A tyrosine flanked by phenylalanines presents its broad ring on one helix of the target, an IDEAL domain-containing protein from Fredinandcohnia.

Target sequence: MKMGLGKVNVLKHRFVLLKTSVIEVECPCTNCEGLKKIEVKKGTILTITPDRKFVDSLGWYVLVDFDDKCQVYINIHDFEKYYFENIFCSFIDLDLKLNYIEYKLDESLDERNEEAFHILTNELSDLNELREKIIRDMSIYNDV

The starting minibinder, with 64 residues in three helices: SEELEKELIELLSELYERGFSDEALDEIAERFKEYYPGVRKAYRYRNKNKKSPEELYKEFFGKQ

The predicted pose of the binder on its target:
């Protein structure tokens, strides 16, 4: 059976992990059967699919693609918690944050604030590396 | 710009359909609002001959 995977994946809800974390999942694939905790590396791309299911007493789970390798169910409440905690962010958030940091960097120069300049430069470097990894990975994904 | 706003609306709409909470949708929108003004402003580094952070450091803080 064939889905319109390109349509679903192209238009969807992509997030990137900002730091290596352990998350609780339910995975239907051979790699992640049942409820378990898995370690997910910084830079992993998460794509929220249209599929969801209700798990009795635990609530709604959404099916998420990890780097186009494995699909896992993640509790929506947990997903929201991870987002609030900045464990991951959306691609929109990342692009906006990078532009915001560049703006603040200009401000630090205008104010001659050396400490702020160093902090912002380090943050910019870290997020740029992440953005470059996403761009490389997305060139592979977007060919579908 | 307008493309980013369309992407935001699409993201929020799809998350809403999947049952994400109003609080989560609000947070996504608030982060957009917080950072969006920076998109409109020229970054000196980005709008000029691409001086590196190290070059900018020397120009503004060097030899002080």
């Amino acid at each position: 059976m064939k889905m319109g995977l390109g349509k679903v994946n192209v238009l969807k809800h992509r997030f990137v992990l900002l730091k290596t974390s352990v998350i609780e999942v339910e995975c239907p694939c051979t790699n992640c059967e049942g409820l378990k905790k898995i370690e997910v590396k910084k830079g992993t791309i998460l794509t929220i699919t249209p599929d969801r299911k209700f798990v009795d007493s635990l609530g709604w789970y959404v099916l998420v693609d990890f780097d186009d390798k494995c699909q896992v169910y993640i509790n929506i409440h947990d997903f929201e918690k991870y987002y609030f905690e900045n464990i991951f962010c959306s691609f929109i958030d990342l692009d906006l944050k990078l532009n915001y940091i560049e703006y603040k960097l200009d401000e630090s120069l205008d104010e001659r604030n050396e400490e702020a300049f160093h902090i912002l430069t380090n943050e910019l470097s870290d997020l740029n590396e992440l953005r470059e990894k996403i761009i490389r990975d997305m060139s592979i994904y977007n060919d579908v | 710009s307008e493309e980013l706003e369309k992407e935001l609306i699409e993201l929020l709409s799809e998350l809403y359909e999947r049952g994400f909470s109003d609080e989560a949708l609000d947070e996504i929108a608030e982060r957009f609002k917080e950072y969006y003004p920076g998109v409109r402003k020229a970054y000196r580094y980005r709008n000029k001959n691409k001086k590196s952070p190290e070059e900018l450091y020397k120009e503004f803080f060097g030899k002080q």

All structures and changes in binding described here are computed, and none is measured in a laboratory. Each variant is compared with the parent sequence, the best design so far. Changed residues are the binder's, and the partners they touch are the target's.

What happens with L4Y and K6I in helix 1 and A24F in helix 2? Leu4 grazes Leu96, Lys6 has no steady partner, and Ala24 touches Glu80.

Result: Predicted affinity rises sharply, and this becomes the parent sequence. Tyr4 meets Leu96 and hydrogen-bonds to Asp95, while Phe24 reaches Phe79, Glu80 and Tyr83. Either ring, or both, may help by covering more hydrophobic surface.

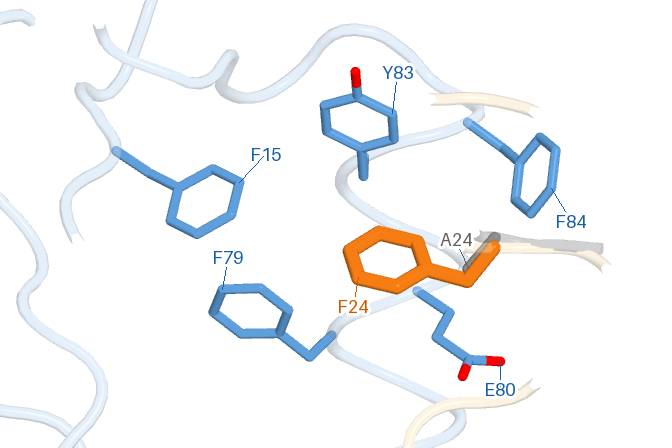
A24F by target Phe79, Glu80 and Tyr83, with the old side chain gray, the new orange and target residues blue. Throughout, dashed lines are the polar contacts of just the one model drawn; the text goes by what most predictions agree on, which may be fewer bonds.

How do E23K, Y35N and G38S fare in helix 2? Glu23 skims Phe84, Tyr35 lies against Leu96, Lys97 and Tyr100, and Gly38 brushes Asn99, Tyr100 and Tyr103.

Result: Predicted affinity holds steady. Asn35 loses Lys97, but Lys23 rests on Phe84 and Ser38 hydrogen-bonds to Tyr100's backbone, so gains may offset losses.

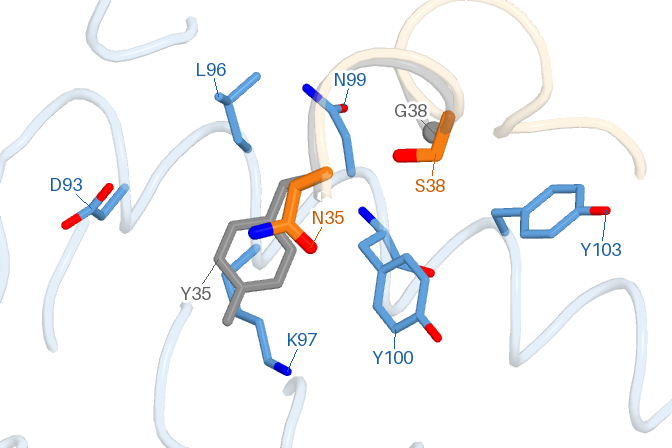
Y35N and G38S near target Leu96, Lys97 and Tyr100.

What about Y36W in helix 2 with F61T in helix 3? Tyr36 grazes Leu96, while Phe61 nestles among Leu109, Arg112, Asn113, Glu114 and Phe117.

Result: The variant is predicted to bind worse. Trp36 meets Leu96, but Thr61 has no lasting contact, and binder Tyr57 loses Glu114 and Phe117. Removing the ring probably loosens helix 3.

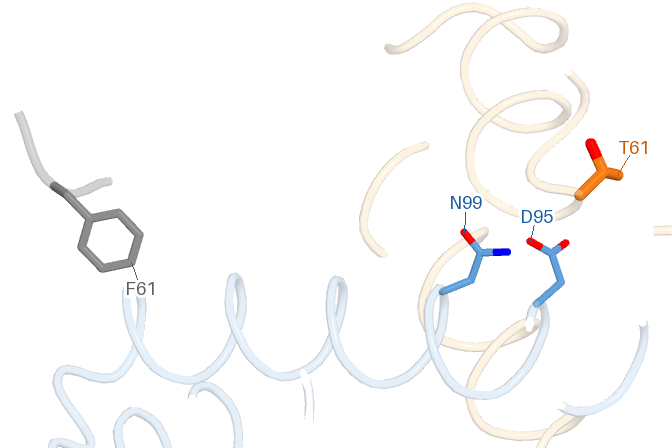
F61T with target Asp95 and Asn99, the old binder overlaid on the new pose.

Do S1M and Y35H matter? Terminal Ser1 has no partner, and Tyr35 touches Leu96, Lys97 and Tyr100.

Result: Predicted affinity is about the same. Met1 stays free, and His35 keeps those partners, suggesting that a smaller ring suffices.

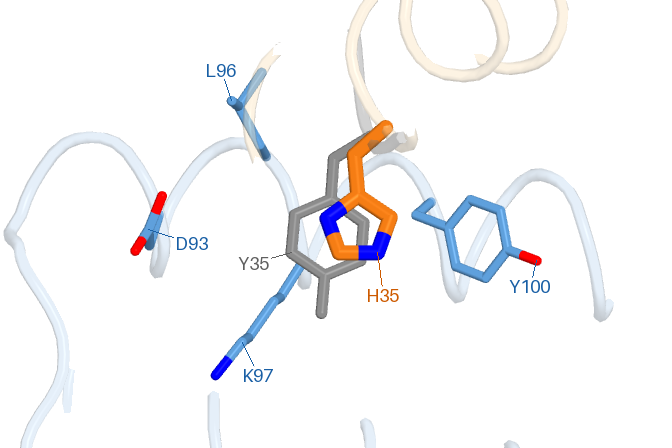
Y35H beside target Leu96, Lys97 and Tyr100.

What follows from E10D, F20Y and Y57N? Glu10 in helix 1 pairs with Lys12, and loop residue Phe20 contacts Ile48, Ile76, Phe79 and Glu80. Tyr57 in helix 3 hydrogen-bonds to Glu114 and touches Phe117 and His118.

Result: Predicted affinity hardly moves. Asp10 loses the salt bridge, Tyr20 loses Ile48, and Asn57 keeps only Phe117. The contacts do not explain this tolerance.

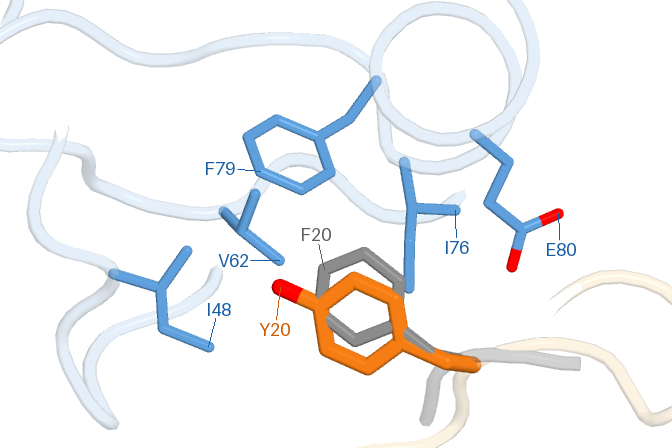
F20Y among target Ile48, Ile76 and Phe79.

What if E10D comes with F32Q and P53S? Glu10 pairs with Lys12, Phe32 in helix 2 covers Ile92 and Leu96, and Pro53 in helix 3 brushes Phe117 and Thr121.

Result: Predicted affinity falls. Asp10 and Ser53 preserve the old contacts, but Ile92 loses both Gln32 and binder Leu11. A polar amide probably suits this hydrophobic patch poorly.

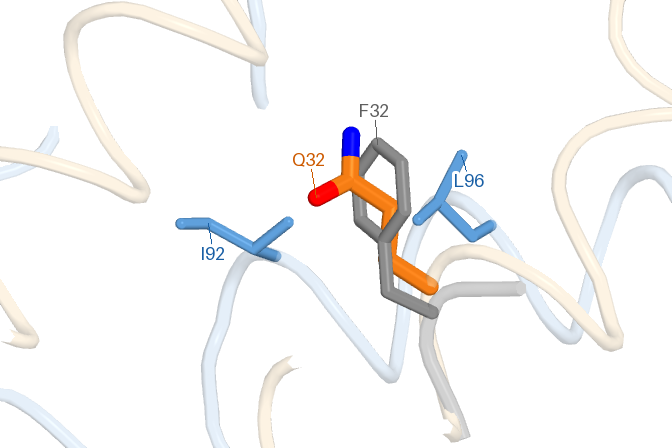
F32Q next to target Ile92 and Leu96.

How does helix 1 take Y4W, E10Y and L11E? Tyr4 contacts Asp95 and Leu96, Glu10 pairs with Lys12, and binder Leu11 touches Ile92.

Result: This variant is predicted to bind far worse. Trp4 and Tyr10 find no steady partners, while Glu11 lies against target Leu11, Lys12 and His13. Lost polar bonds and a new charge near hydrophobic surface may all contribute.

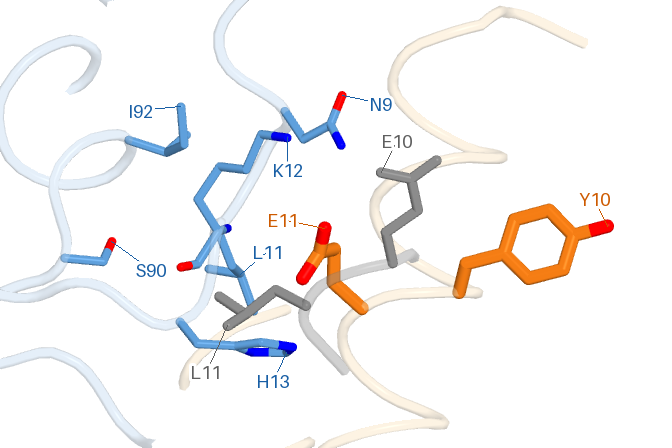
L11E and E10Y near target Lys12, His13 and Ile92.

What do E3L, Y4E and F20W do? Glu3 in helix 1 is free, Tyr4 hydrogen-bonds to Asp95, and Phe20 sits among Ile48, Ile76 and Phe79.

Result: Predicted affinity falls steeply. Leu3 stays free and Trp20 adds Val62, but Glu4 puts negative charge beside Asp95. Repulsion and the lost tyrosine ring are plausible causes, though tryptophan's bulk could also matter.

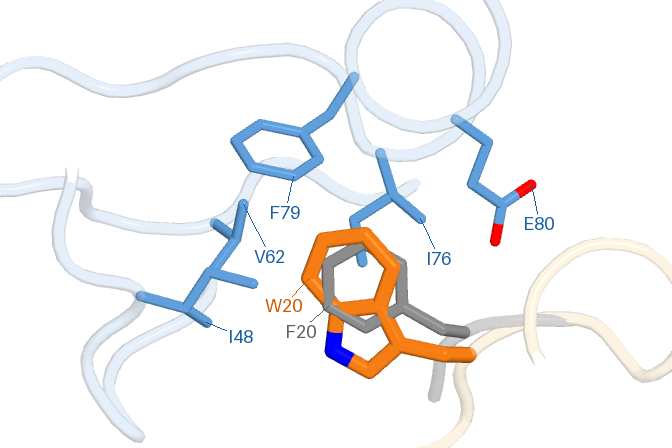
F20W amid target Ile48, Val62 and Phe79.

Where do R18Q, D22Q and Y45F lead? Arg18 in helix 1 touches Pro50 and hydrogen-bonds to Thr49 and Arg52. In helix 2, Asp22 is free and Tyr45 touches Asp106.

Result: Predicted affinity stays level. Gln18 retains only its backbone bond to Arg52, Gln22 is free, and Phe45 keeps Asp106. The arginine side chain and tyrosine hydroxyl seem dispensable here.

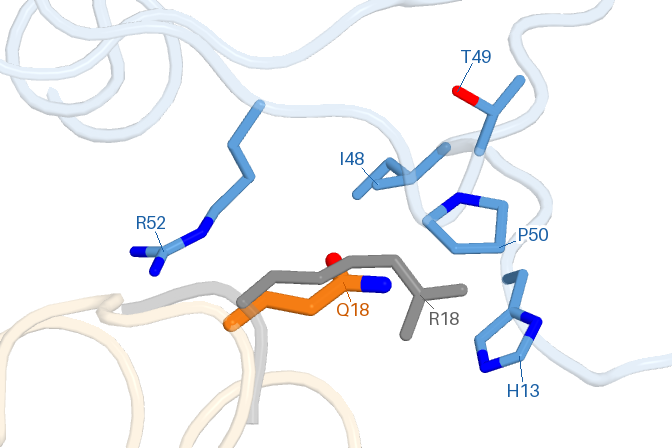
R18Q by target Thr49, Pro50 and Arg52.

How about E27D, G38L and P53I? Glu27 in helix 2 lies against Tyr83 and Phe84, Gly38 skims the surface around Tyr100, and Pro53 brushes Phe117.

Result: The design is predicted to bind worse. Asp27 hydrogen-bonds to Tyr83, Leu38 meets Tyr100, and Ile53 meets Phe117. Binder Arg31 trades its bond to Tyr83's backbone for others and binder Leu11 leaves Ile92, but no clear cause emerges.

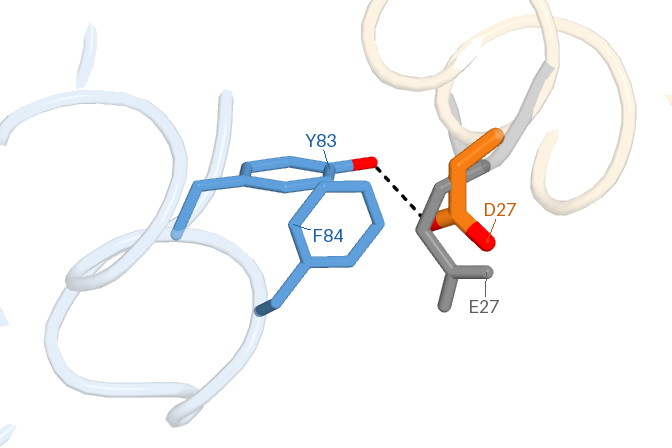
E27D alongside target Tyr83 and Phe84.

What comes of E7N in helix 1 and L56V in helix 3? Glu7 touches target Leu11 and Ile92, while Leu56 spans Leu109 and Phe117.

Result: Predicted affinity falls. Asn7 keeps only Ile92 and Val56 only Leu109, so lost hydrophobic packing at either site may be responsible.

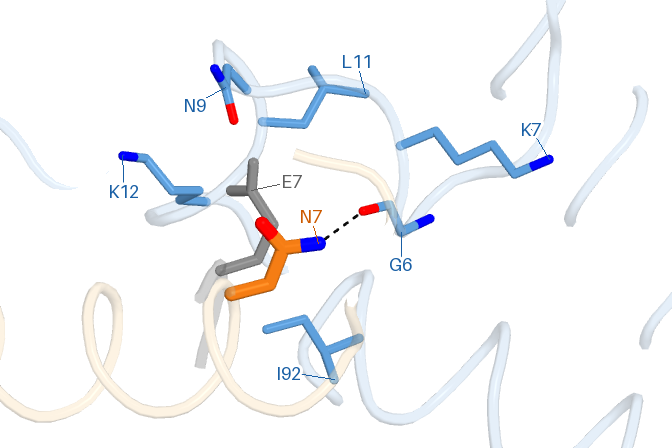
E7N near target Leu11 and Ile92.

How do L11G, P53R and Y57N fare together? Binder Leu11 rests on Ile92, Pro53 skims Phe117 and Thr121, and Tyr57 contacts Glu114, Phe117 and His118.

Result: The combination is predicted to bind worse. Arg53 reaches Glu102, Leu105 and Leu109 and pairs with Asp106, but Gly11 merely grazes His13 and Asn57 keeps only Phe117. Since Y57N is tolerated in an earlier variant, likelier causes are glycine weakening helix 1 or arginine shifting helix 3.

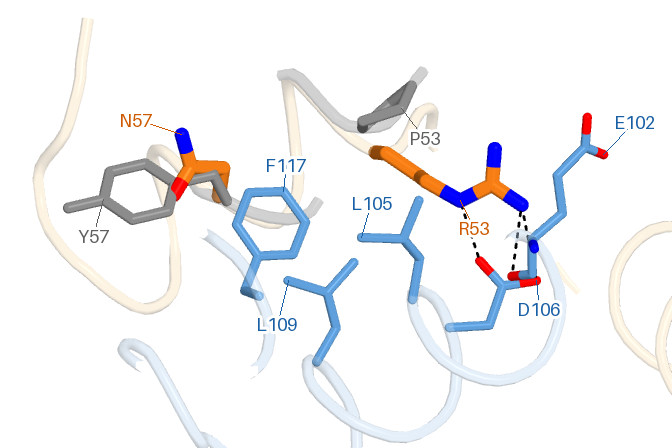
P53R and Y57N near target Glu102, Asp106 and Phe117, the old binder overlaid on the new pose.

What happens with S1M, E7A and G38S? Ser1 is free, Glu7 touches target Leu11 and Ile92, and Gly38 grazes Tyr100 and Tyr103.

Result: The variant is predicted to bind better and becomes the parent sequence. Met1 stays free, Ala7 adds Val8, and Ser38 again bonds to Tyr100's backbone. S1M and G38S also appear in neutral variants, hinting that the gain comes from nonpolar alanine fitting its hydrophobic patch, though E7A is never tested alone.

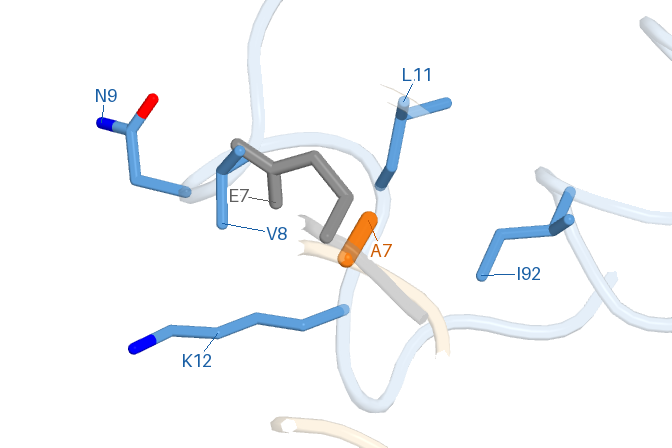
E7A among target Val8, Leu11 and Ile92.

What is the effect of E14A and Y45F? Glu14 in helix 1 pairs with Lys12 and hydrogen-bonds to His13, while Tyr45 lies against Asp106 and bonds to it through the binder's backbone.

Result: Predicted affinity is essentially unchanged. Ala14 touches His13 without either polar bond, and Phe45 spreads over Glu102, Leu105, Asp106 and Leu109. Either the salt bridge matters little or the wider packing compensates.

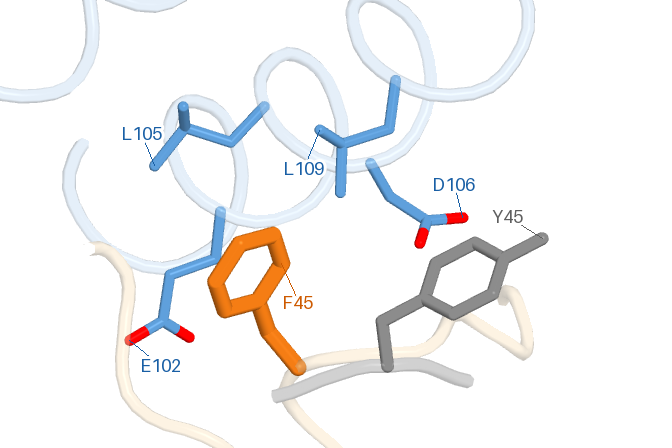
Y45F by target Glu102, Leu105, Asp106 and Leu109, the old binder overlaid on the new pose.

What about R18Q, R31I and L56M? Arg18 contacts Ile48, Thr49, Pro50 and Arg52. Arg31 in helix 2 lies on Tyr83 and hydrogen-bonds to its backbone and to Asn86, while Leu56 spans Leu109 and Phe117.

Result: Predicted affinity falls. Gln18 keeps most partners, but Ile31 loses both hydrogen bonds, Met56 only brushes its neighbors, and binder Phe60 leaves Arg112. With R18Q tolerated earlier, the changes at 31 and 56 are the likelier causes.

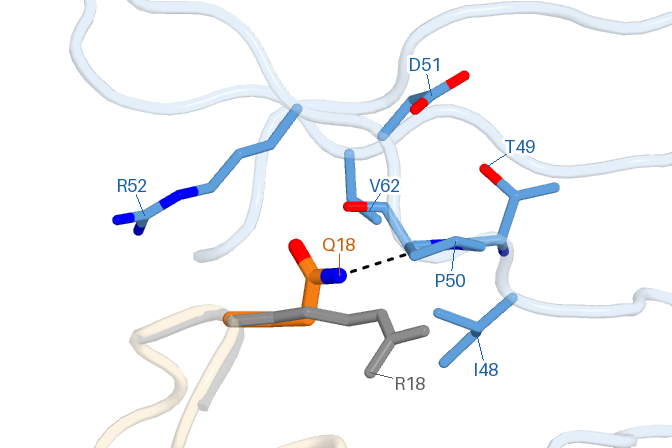
R18Q near target Thr49, Pro50 and Arg52.

How does helix 2 take Y45F and N49Y? Tyr45 contacts Asp106, and Asn49 has no lasting partner.

Result: Predicted affinity rises, making this the parent sequence. Phe45 touches Glu102 and Asp106, and Tyr49 reaches Leu109. Y45F appears in two neutral variants, so the new ring against Leu109 is a plausible source of the gain, though N49Y is not tested alone.

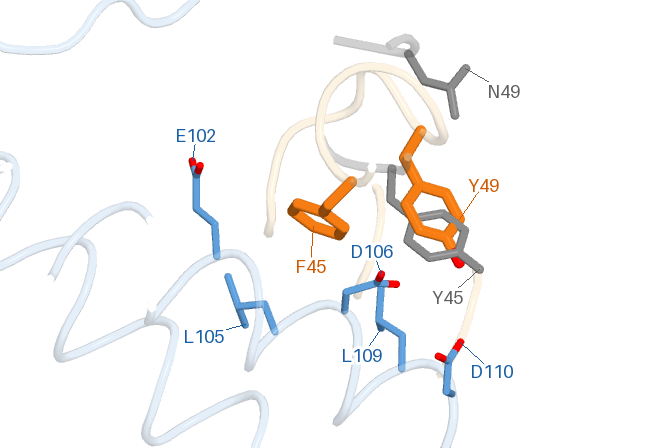
Y45F and N49Y beside target Glu102, Asp106 and Leu109, the old binder overlaid on the new pose.

Where do E14S, I28V and Y35K lead? Glu14 bonds to Lys12 and His13, Ile28 in helix 2 rests on Tyr83, and Tyr35 covers Leu96, Lys97 and Tyr100.

Result: This variant is predicted to bind worse. Ser14 keeps His13 but loses Lys12, Val28 still meets Tyr83, and Lys35 pairs with Asp93 but leaves Tyr100. The tolerated Asn35 and His35 both keep Tyr100, so that loss may matter, as may thinner packing from valine.

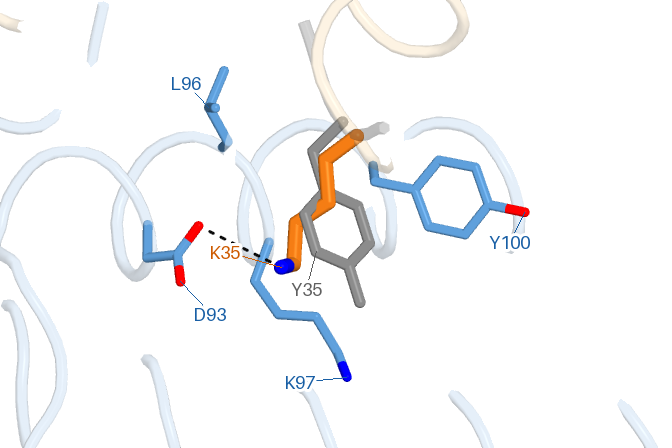
Y35K among target Asp93, Leu96, Lys97 and Tyr100.

The best design carries S1M, L4Y, K6I, E7A, A24F, G38S, Y45F and N49Y. It is predicted to bind far better than the start, with a confidently modelled interface.

Final sequence: MEEYEIALIELLSELYERGFSDEFLDEIAERFKEYYPSVRKAYRFRNKYKKSPEELYKEFFGKQ

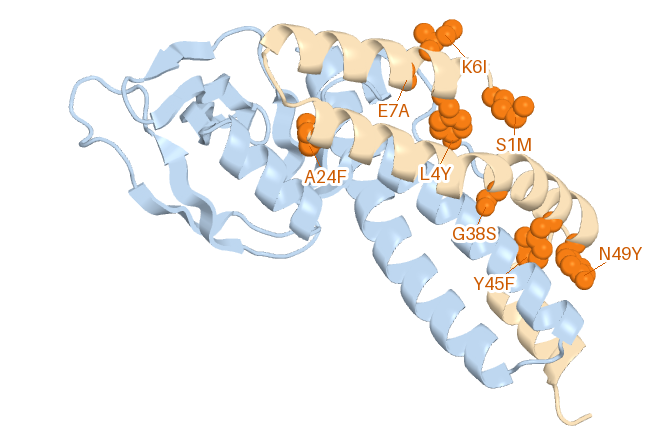
The final complex, with the target pale blue, the binder pale orange and side chains that differ from the start as orange spheres.

Against this target, the predictions favor covering several hydrophobic patches and bonding to their polar edges, although grouped changes leave individual contributions uncertain. In helix 1, they favor tyrosine at 4 against Asp95 and Leu96, alanine at 7 among Val8, Leu11 and Ile92, and leucine at 11. Around target Phe79 and Tyr83, they favor phenylalanines at 20 and 24, isoleucine at 28 and a hydrogen-bonding arginine at 31. Further along, the preferred residues are phenylalanine at 32 over Ile92 and Leu96, an uncharged side chain at 35 that reaches Tyr100, and a small one at 38. The patch around Leu109 and Phe117 appears best served by rings at 49 and 61 and leucine at 56.

Changes to avoid, because they occur in variants predicted to bind worse, include an acid or tryptophan at 4, glutamate or glycine at 11, polar replacements at 32 or 61, lysine at 35, and valine or methionine at 56. Positions 10, 14, 18 and 57 can give up some polar bonds at little predicted cost, and a new salt bridge is no guarantee of higher predicted affinity.